# Mutating a nanobody against a DUF86 protein

The target is a DUF86 domain-containing protein from Candidatus Peregrinibacteria, and the sequence here may be just one domain of it. The site is a largely helical surface bordered by loops.

Target sequence: MSPSDRQTILRKLGYLQKNIDLLLAHASVSPSDLTTDPLKRSAIERLLQTAIQSVLDSSRLLVTIEDWRGLRDERDALVILTERKVIDEDLQLRMIRAKGLRNILVHEYTEVDLVQLCAHLQSDLSDLGAFAKSLALWISKHP

Starting nanobody: EVQLVESGGGVVQPGGSLRLSCVASRIDYILYLVAWYRQTPGNQRDWLATITNNGITNYADSVKGRFTVSRDNAKNTVYLQMNSLRPEDTALYYCRDLDTTYWGQGTLVTVSS

Co-folded model of the target and the binder:
């Protein structure tokens, strides 16, 4: 990949990490805490949505830049990244679960309850961080 | 299609204990983010406790100190240990997979003398 392409992906990973850092300050909130603070709830929902979107966008961008998608290959970019050993199978499964939450937040946001939101906040941040690290490491090894 | 299956409900006297179990209907479905709820007739389901795949737990104030959620990943099973049971704990108890919108049939707990 070109130096320009590398910097574009690394910038997306920087945005992902910034969102992770903001969310970490609130990772121990309970559903009852968010019941009384709807602005905090909305901020957490948006930050999670944006973080997960950065995972999806950086995945698709890398697959496109490296030309890893054959004709009519419609598989999820996360599956292709796993096939190419950018991420392992366990991390792929965890990112697919995070994608499920993002789809709910974007399209069915009236169905995300506070229990679900808090559980994902506590479970997903380390996985999102592991994704950013795995992608950055792969890029550093493949100039 | 995956459903969660609750078991371990029954009749117990006040002050007693009961352990509920939660499993997936399919052997190949791994439980990840699981929560326990309960419901009395005419009311919404009340959240009780959550456990993540890495063992982080959270509890509703009404059950802290009395209920414990746990998991055995080798058996792909989530438990709710209920101690110091009160008549007010009489309800239909559900486990829910927080990665989906599925609800099981529930298991009935009756606390009466």
């Amino acid at each position: 990949m070109s130096p320009s392409d590398r910097q574009t992906i690394l910038r997306k990973l920087g945005y992902l990490q910034k969102n992770i850092d903001l969310l970490l300050a609130h990772a121990s909130v309970s559903p009852s805490d968010l019941t009384t603070d709807p602005l905090k709830r909305s901020a957490i929902e948006r930050l999670l949505q944006t973080a997960i979107q950065s995972v999806l966008d950086s995945s698709r961008l890398l697959v496109t830049i490296e030309d890893w998608r054959g004709l009519r290959d419609e598989r999820d970019a996360l599956v292709i990244l796993t096939e190419r050993k950018v991420i392992d199978e366990d991390l792929q499964l965890r990112m697919i679960r995070a994608k499920g939450l993002r789809n709910i937040l974007v399209h069915e946001y009236t169905e995300v309850d506070l229990v679900q939101l808090c559980a994902h906040l506590q479970s997903d941040l380390s996985d999102l961080g592991a994704f950013a690290k795995s992608l950055a490491l792969w890029i550093s090894k493949h100039p | 299609e995956v459903q969660l299956v609750e078991s371990g409900g029954g009749v117990v006297q006040p002050g007693g204990s009961l352990r509920l179990s939660c499993v997936a209907s399919r052997i190949d479905y791994i439980l990840y983010l699981v929560a326990w709820y309960r419901q009395t007739p005419g009311n919404q389901r009340d959240w009780l406790a959550t456990i993540t795949n890495n063992g982080i737990t959270n509890y509703a104030d009404s059950v802290k100190g009395r209920f414990t959620v746990s998991r055995d990943n080798a058996k792909n099973t989530v438990y709710l240990q209920m101690n110091s049971l009160r008549p007010e704990d009489t309800a239909l108890y559900y486990c829910r997979d927080l990665d989906t919108t599925y609800w099981g049939q529930g298991t009935l707990v009756t606390v009466s003398s």

Numbering runs sequentially along each chain, with no antibody scheme. The site includes target Arg94 and Arg97, the stretch from Asp113 to Asp127, and Ser28 to Pro31.

Every structure here is a prediction, and each verdict on binding is computed from those structures rather than measured. Each round mutates the best design so far, called the incumbent, and is compared with it.

## Round 1: I56V+L98Y+T101V

What happens when one CDR2 residue and two CDR3 residues change together? The variant comes out far behind in the prediction.

In the starting binder, Ile56 rests against target Gln122, while Thr101 has no lasting contact. Binder Leu98 lies against target Val115 and Gln116 and hydrogen-bonds to the latter through its backbone. The variant has no reliable placement on the target, and this round cannot separate the mutations' effects.

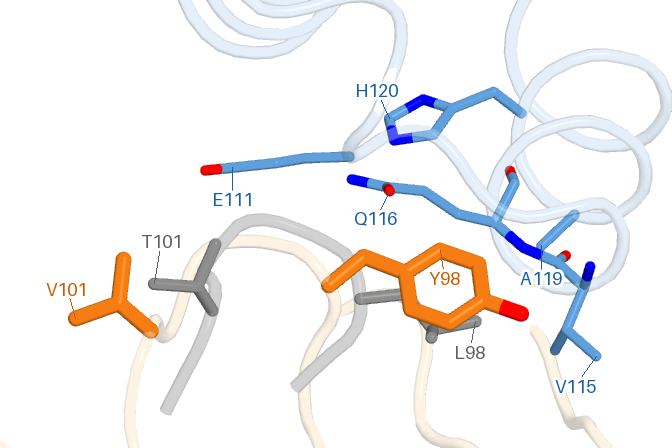
L98Y and T101V are overlaid on the earlier pose near target Val115, Gln116 and His120, with old side chains gray, new ones orange and target residues blue. These views use one predicted model apiece and draw its polar contacts as dashes; a bond that most other predictions lack is treated as absent in the text.

## Round 2: L98N

How does a polar amide fare at binder position 98? It falls far behind in the prediction.

Asparagine is close to leucine in size but offers little nonpolar surface to target Val115. The model finds no dependable pose, which suggests that leucine's hydrophobic fit matters.

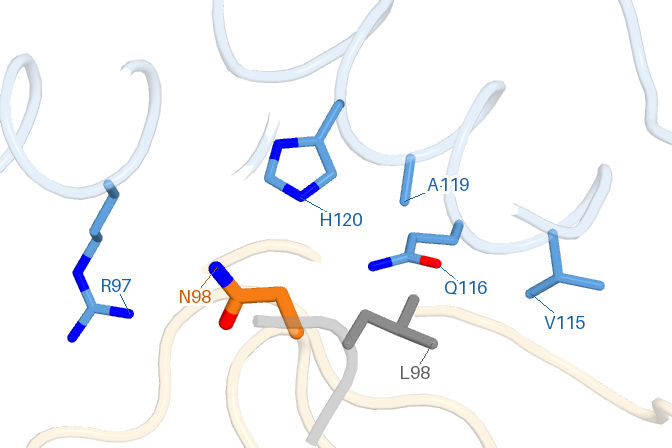
L98N is overlaid on the earlier pose beside target Val115, Gln116 and His120.

## Round 3: L33F+T52Q+L98F

What do larger side chains in all three CDRs do? The prediction puts them far behind.

Binder Leu33 sits against target Ala119, His120 and Ser123, and binder Thr52 also meets Ser123. With these and Leu98 enlarged, docking becomes uncertain. Crowding is plausible, but cannot be pinned on one mutation.

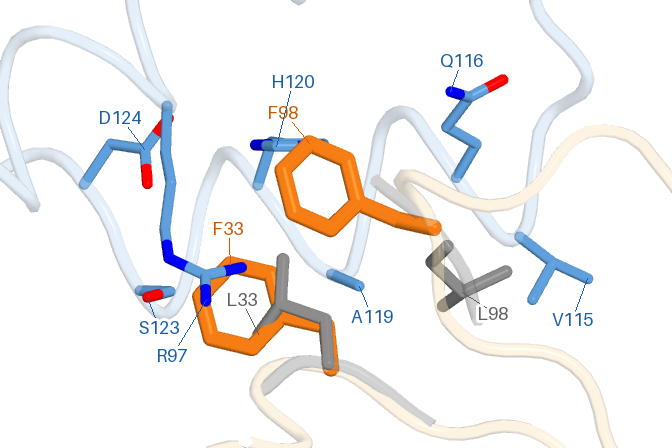
L98F and L33F are overlaid on the earlier pose near target Val115, Gln116, Ala119 and His120.

## Round 4: L98W

How does tryptophan compare with the binder's Leu98? It trails by a wide margin in the prediction.

No trustworthy pose replaces leucine's fit against target Val115 and Gln116. Tryptophan is amply hydrophobic, so size and shape probably count here too.

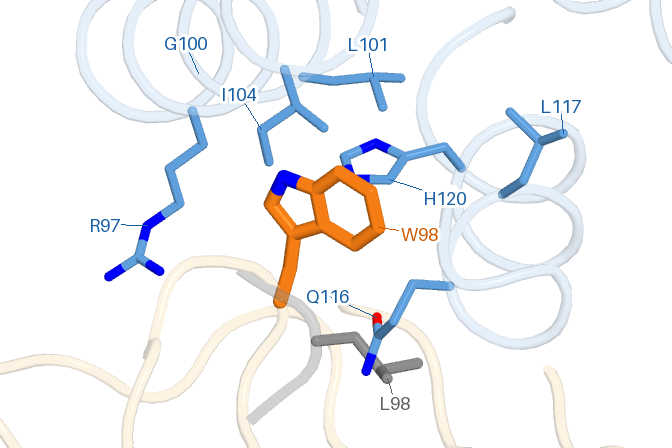
L98W is shown with target Arg97, Ile104, Gln116 and His120.

## Round 5: L98Y

What does this tyrosine do by itself? It comes out far behind in the prediction.

Again the binder has no settled position, so L98Y alone is enough to reproduce the setback of round 1. Taken together, the variants suggest that the patch at target Val115 and Gln116 suits a medium-sized aliphatic side chain.

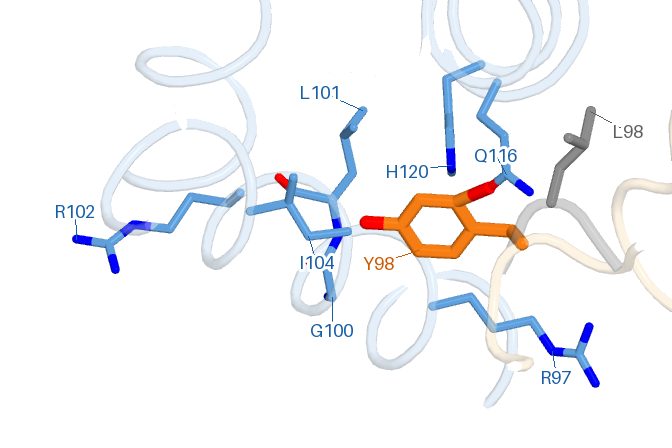
L98Y is shown with target Arg97, Ile104, Gln116 and His120.

## Round 6: L33P

What follows from proline at position 33 of CDR1? The design drops far behind in the prediction, leaving the starting nanobody as the incumbent.

Proline lacks leucine's reach toward target Ala119, His120 and Ser123, and it constrains the backbone. Either could explain why the model cannot place this variant with confidence.

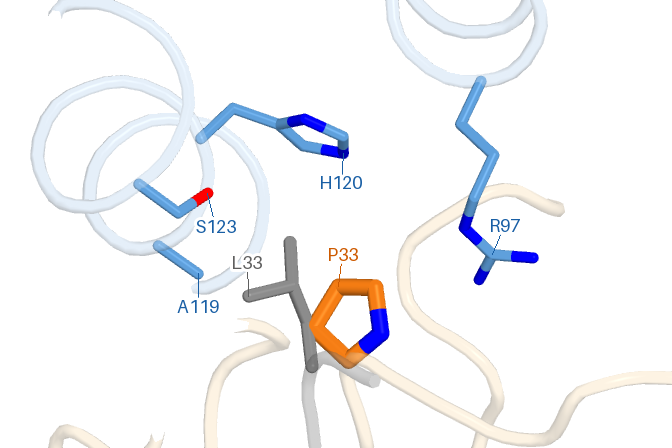
L33P is shown with target Ala119, His120 and Ser123.

## Round 7: N53L+I56A+T100R

How do two CDR2 mutations fare alongside an arginine in CDR3? They come out ahead in the prediction, and all three are carried forward.

Binder Asn53 grazes target Arg94 and Ser123, whereas Leu53 grazes only Arg94. The smaller Ala56 still meets target Gln122, and position 100 has no regular contact before or after. Hydrogen bonds from binder Asn58 to target Gln122 and from binder Asp99 to target His120 disappear. These contacts do not explain the gain, and no mutation can take individual credit.

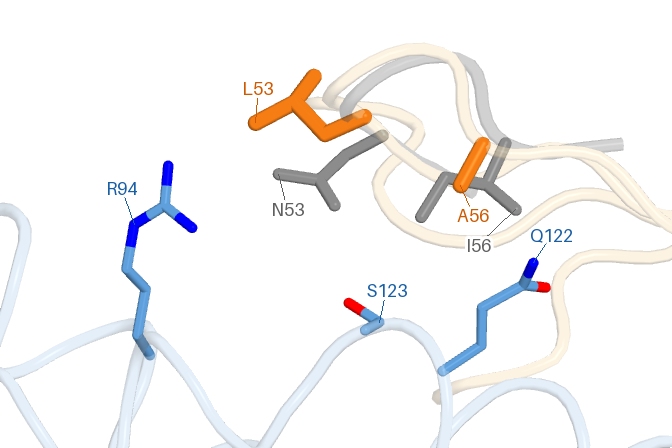
I56A and N53L are shown with target Arg94, Gln122 and Ser123.

## Round 8: I30R

What does arginine do at position 30 of CDR1? It moves the design ahead in the prediction and joins the incumbent.

Binder Ile30 begins with a backbone hydrogen bond to target Arg97, but by now has no persistent contact. Arg30 only brushes that residue, and like charges give no obvious advantage. Binder Asp99 regains its hydrogen bond to target His120, so the benefit may be indirect.

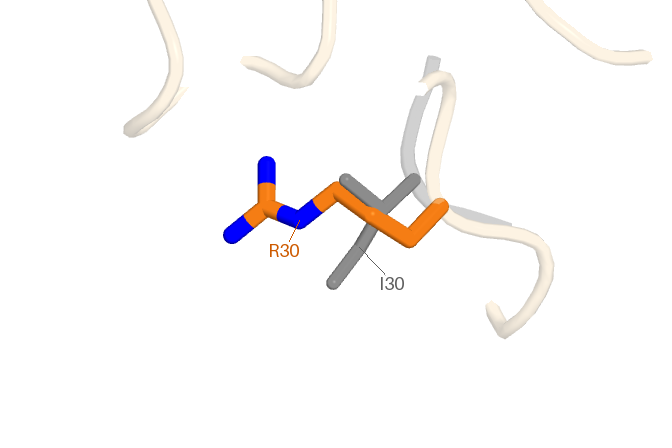
I30R is shown with no target residue close enough to be drawn.

## Round 9: T50S+A56S+D99P

Where do two serines and a proline leave the design? Far behind the incumbent, according to the prediction.

Binder Thr50 touches target Ala119, and Ala56 touches target Gln122. Binder Asp99 forms a salt bridge with target Arg97 as well as its bond to His120, and proline can supply neither. That loss could account for the unreliable pose, although the serines may contribute.

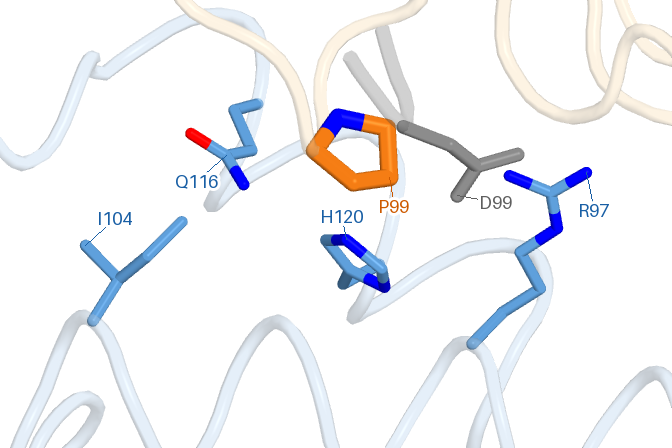
D99P is shown with target Arg97, Gln116 and His120.

## Round 10: L33I+A35Y+T52V

What comes of these mutations in CDR1 and CDR2? The variant lands far behind in the prediction.

In the incumbent, Leu33 lies against target Ala119 and His120, Ala35 skims Val115, and Thr52 meets Gln122 and Ser123. The mutations move a branch point, add a large ring and remove a hydroxyl, respectively. No convincing pose emerges, and any of them could be responsible.

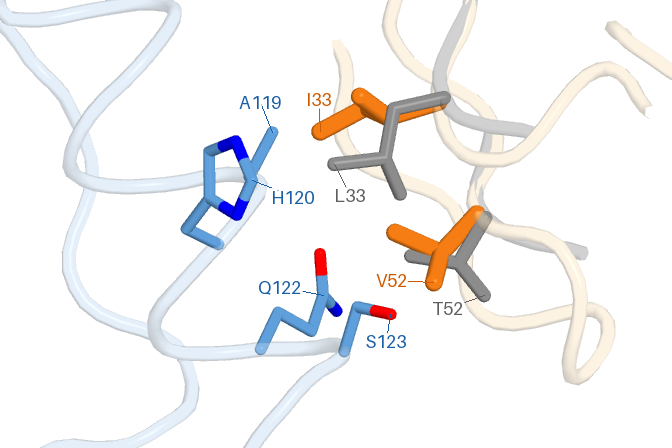
L33I and T52V are overlaid on the earlier pose near target Ala119, His120, Gln122 and Ser123.

## Round 11: N58H

How does histidine serve at position 58 of CDR2? The prediction leaves it far behind.

Binder Asn58 now hydrogen-bonds to the backbone of target Val29, whereas His58 merely grazes Gln122. Binder Trp47 loses target Pro31, and Thr52 loses Gln122 and Ser123. New CDR3 contacts with target Gln116 and His120 do not compensate. The compact amide probably helps hold this side of the binder in place.

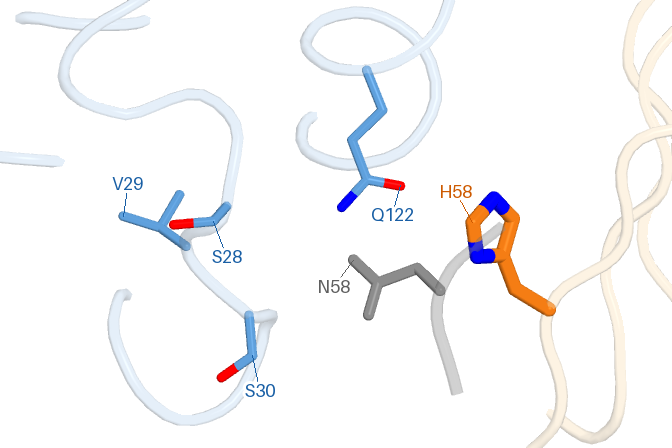
N58H is shown with target Ser28, Val29, Ser30 and Gln122.

## Round 12: Y29W+T57Y+N58K

What is the effect of two larger aromatics and a lysine? Together they come out far behind in the prediction.

Binder Trp29 gives up tyrosine's faint contact with target Arg97. Tyr57 leans on target Gln122 in place of Thr57's backbone hydrogen bond, and Lys58 just brushes target Ser30 instead of bonding to Val29. Binder Trp47 and Thr52 lose the same contacts as in round 11, which hints at position 58 without isolating it.

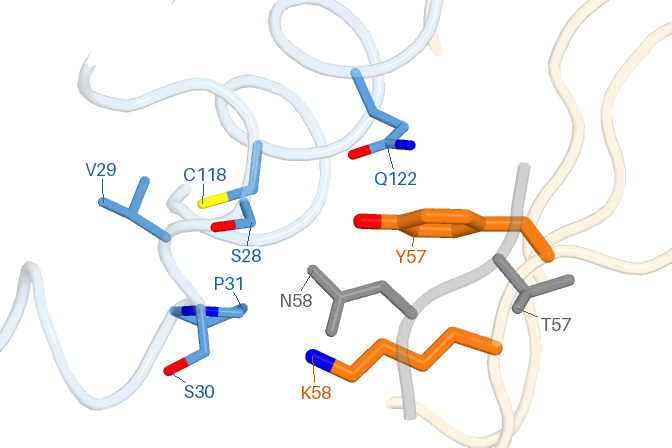
N58K and T57Y are shown with target Val29, Ser30, Pro31 and Gln122.

## Round 13: Y32W

How does tryptophan compare with tyrosine at position 32 of CDR1? The two come out about level in the prediction, and the incumbent keeps Tyr32.

Both rings lie against target Arg94 and Arg97, a common pairing of aromatics with arginine. Trp32 also reaches target Leu93, but binder Asp99 loses its bond to target His120. The gain and loss may cancel.

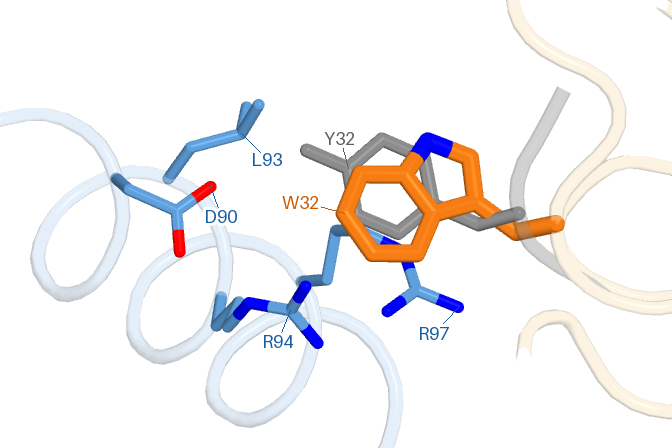
Y32W is shown with target Leu93, Arg94 and Arg97.

## Round 14: Y29F

What happens when the binder's Tyr29 loses its hydroxyl? The variant pulls ahead in the prediction and becomes the incumbent.

Either ring makes only glancing contact with target Arg97. The differences appear in CDR3, where Leu98 settles against target Gln116 and Asp99 gains a hydrogen bond to it. A subtle shift in seating may be responsible, since the local contact explains little.

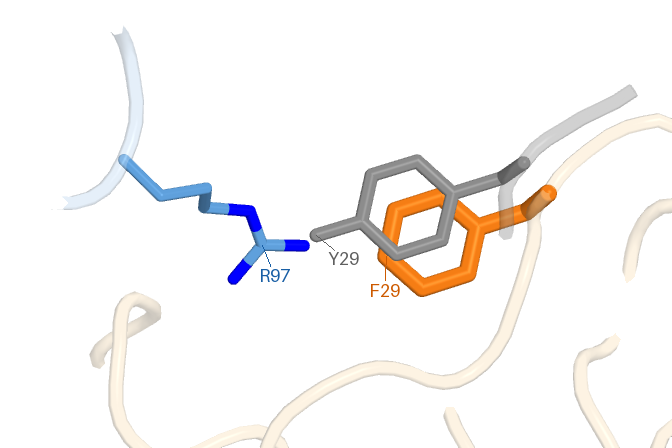
Y29F is shown with target Arg97.

## Round 15: L33Q

How does glutamine fare at binder position 33? It ends up far behind in the prediction.

Leucine's nonpolar tip against target Ala119 and His120 becomes a polar amide, and the pose is no longer credible. Alongside the proline result, this suggests that both leucine's shape and its hydrophobicity matter.

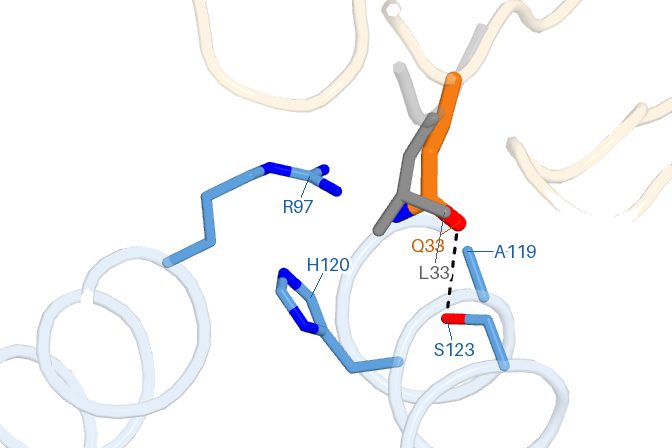
L33Q is shown with target Ala119, His120 and Ser123.

## Round 16: Y32F+T52N+A56I

What do phenylalanine, asparagine and a return to isoleucine do together? They put the design far behind in the prediction.

Binder Phe32 does not maintain tyrosine's contacts with target Arg94 and Arg97. Asn52 keeps target Ser123 but loses Gln122, which Ile56 only grazes. Binder Leu31 picks up target Leu93, but the hydrogen bonds of Thr57 and Asn58 vanish, as does a salt bridge from binder Asp97 to target Arg97. The binder seems to shift broadly, and no single mutation can be blamed.

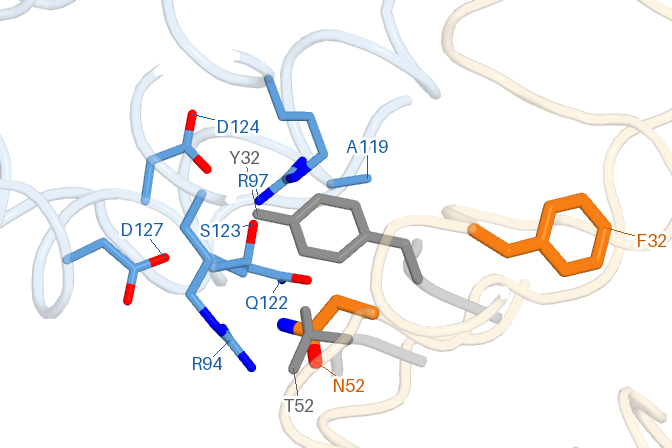
T52N and Y32F are shown with target Arg94, Arg97, Gln122 and Ser123.

## The resulting design

The best design is the one from round 14, carrying Y29F+I30R+N53L+I56A+T100R. It comes out far ahead of the start in the prediction, with a confidently modelled interface.

Final nanobody: EVQLVESGGGVVQPGGSLRLSCVASRIDFRLYLVAWYRQTPGNQRDWLATITLNGATNYADSVKGRFTVSRDNAKNTVYLQMNSLRPEDTALYYCRDLDRTYWGQGTLVTVSS

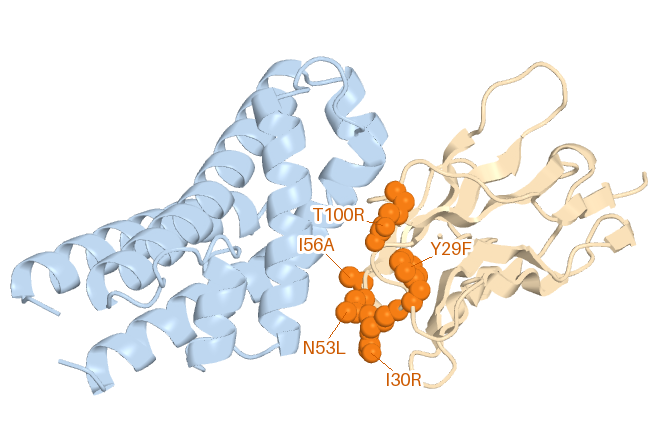
The whole final complex is shown with the target pale blue, the binder pale orange and the side chains that differ from the start as orange spheres.

## What this target wants from a binder

The predictions favor leucine at binder position 33, against target Ala119 and His120, and at 98, against Val115 and Gln116. They also favor Asn58, which bonds to the backbone of target Val29. Position 32 accepts tyrosine or tryptophan against target Arg94 and Arg97.

Other modelled contacts are less directly tested. In CDR3, binder Arg96 pairs with target Asp113, binder Asp97 and Asp99 pair with target Arg97, and Asp99 also bonds to Gln116 and His120. The binder's framework Trp47 covers target Pro31 and Val115, while its compact Thr52, Ala56 and Thr57 meet target Gln122.

The predicted gains come from mutations that mostly lie at the margins: Phe29 and Arg30 individually, and Leu53, Ala56 and Arg100 as a set. Arg100 sits near the like charge of target Arg97, so its own value is uncertain.

The predictions argue against aromatic or polar replacements at binder position 98, proline or glutamine at 33, and histidine at 58. Lysine at 58 and proline at 99 are also suspect, though each appears only in combination.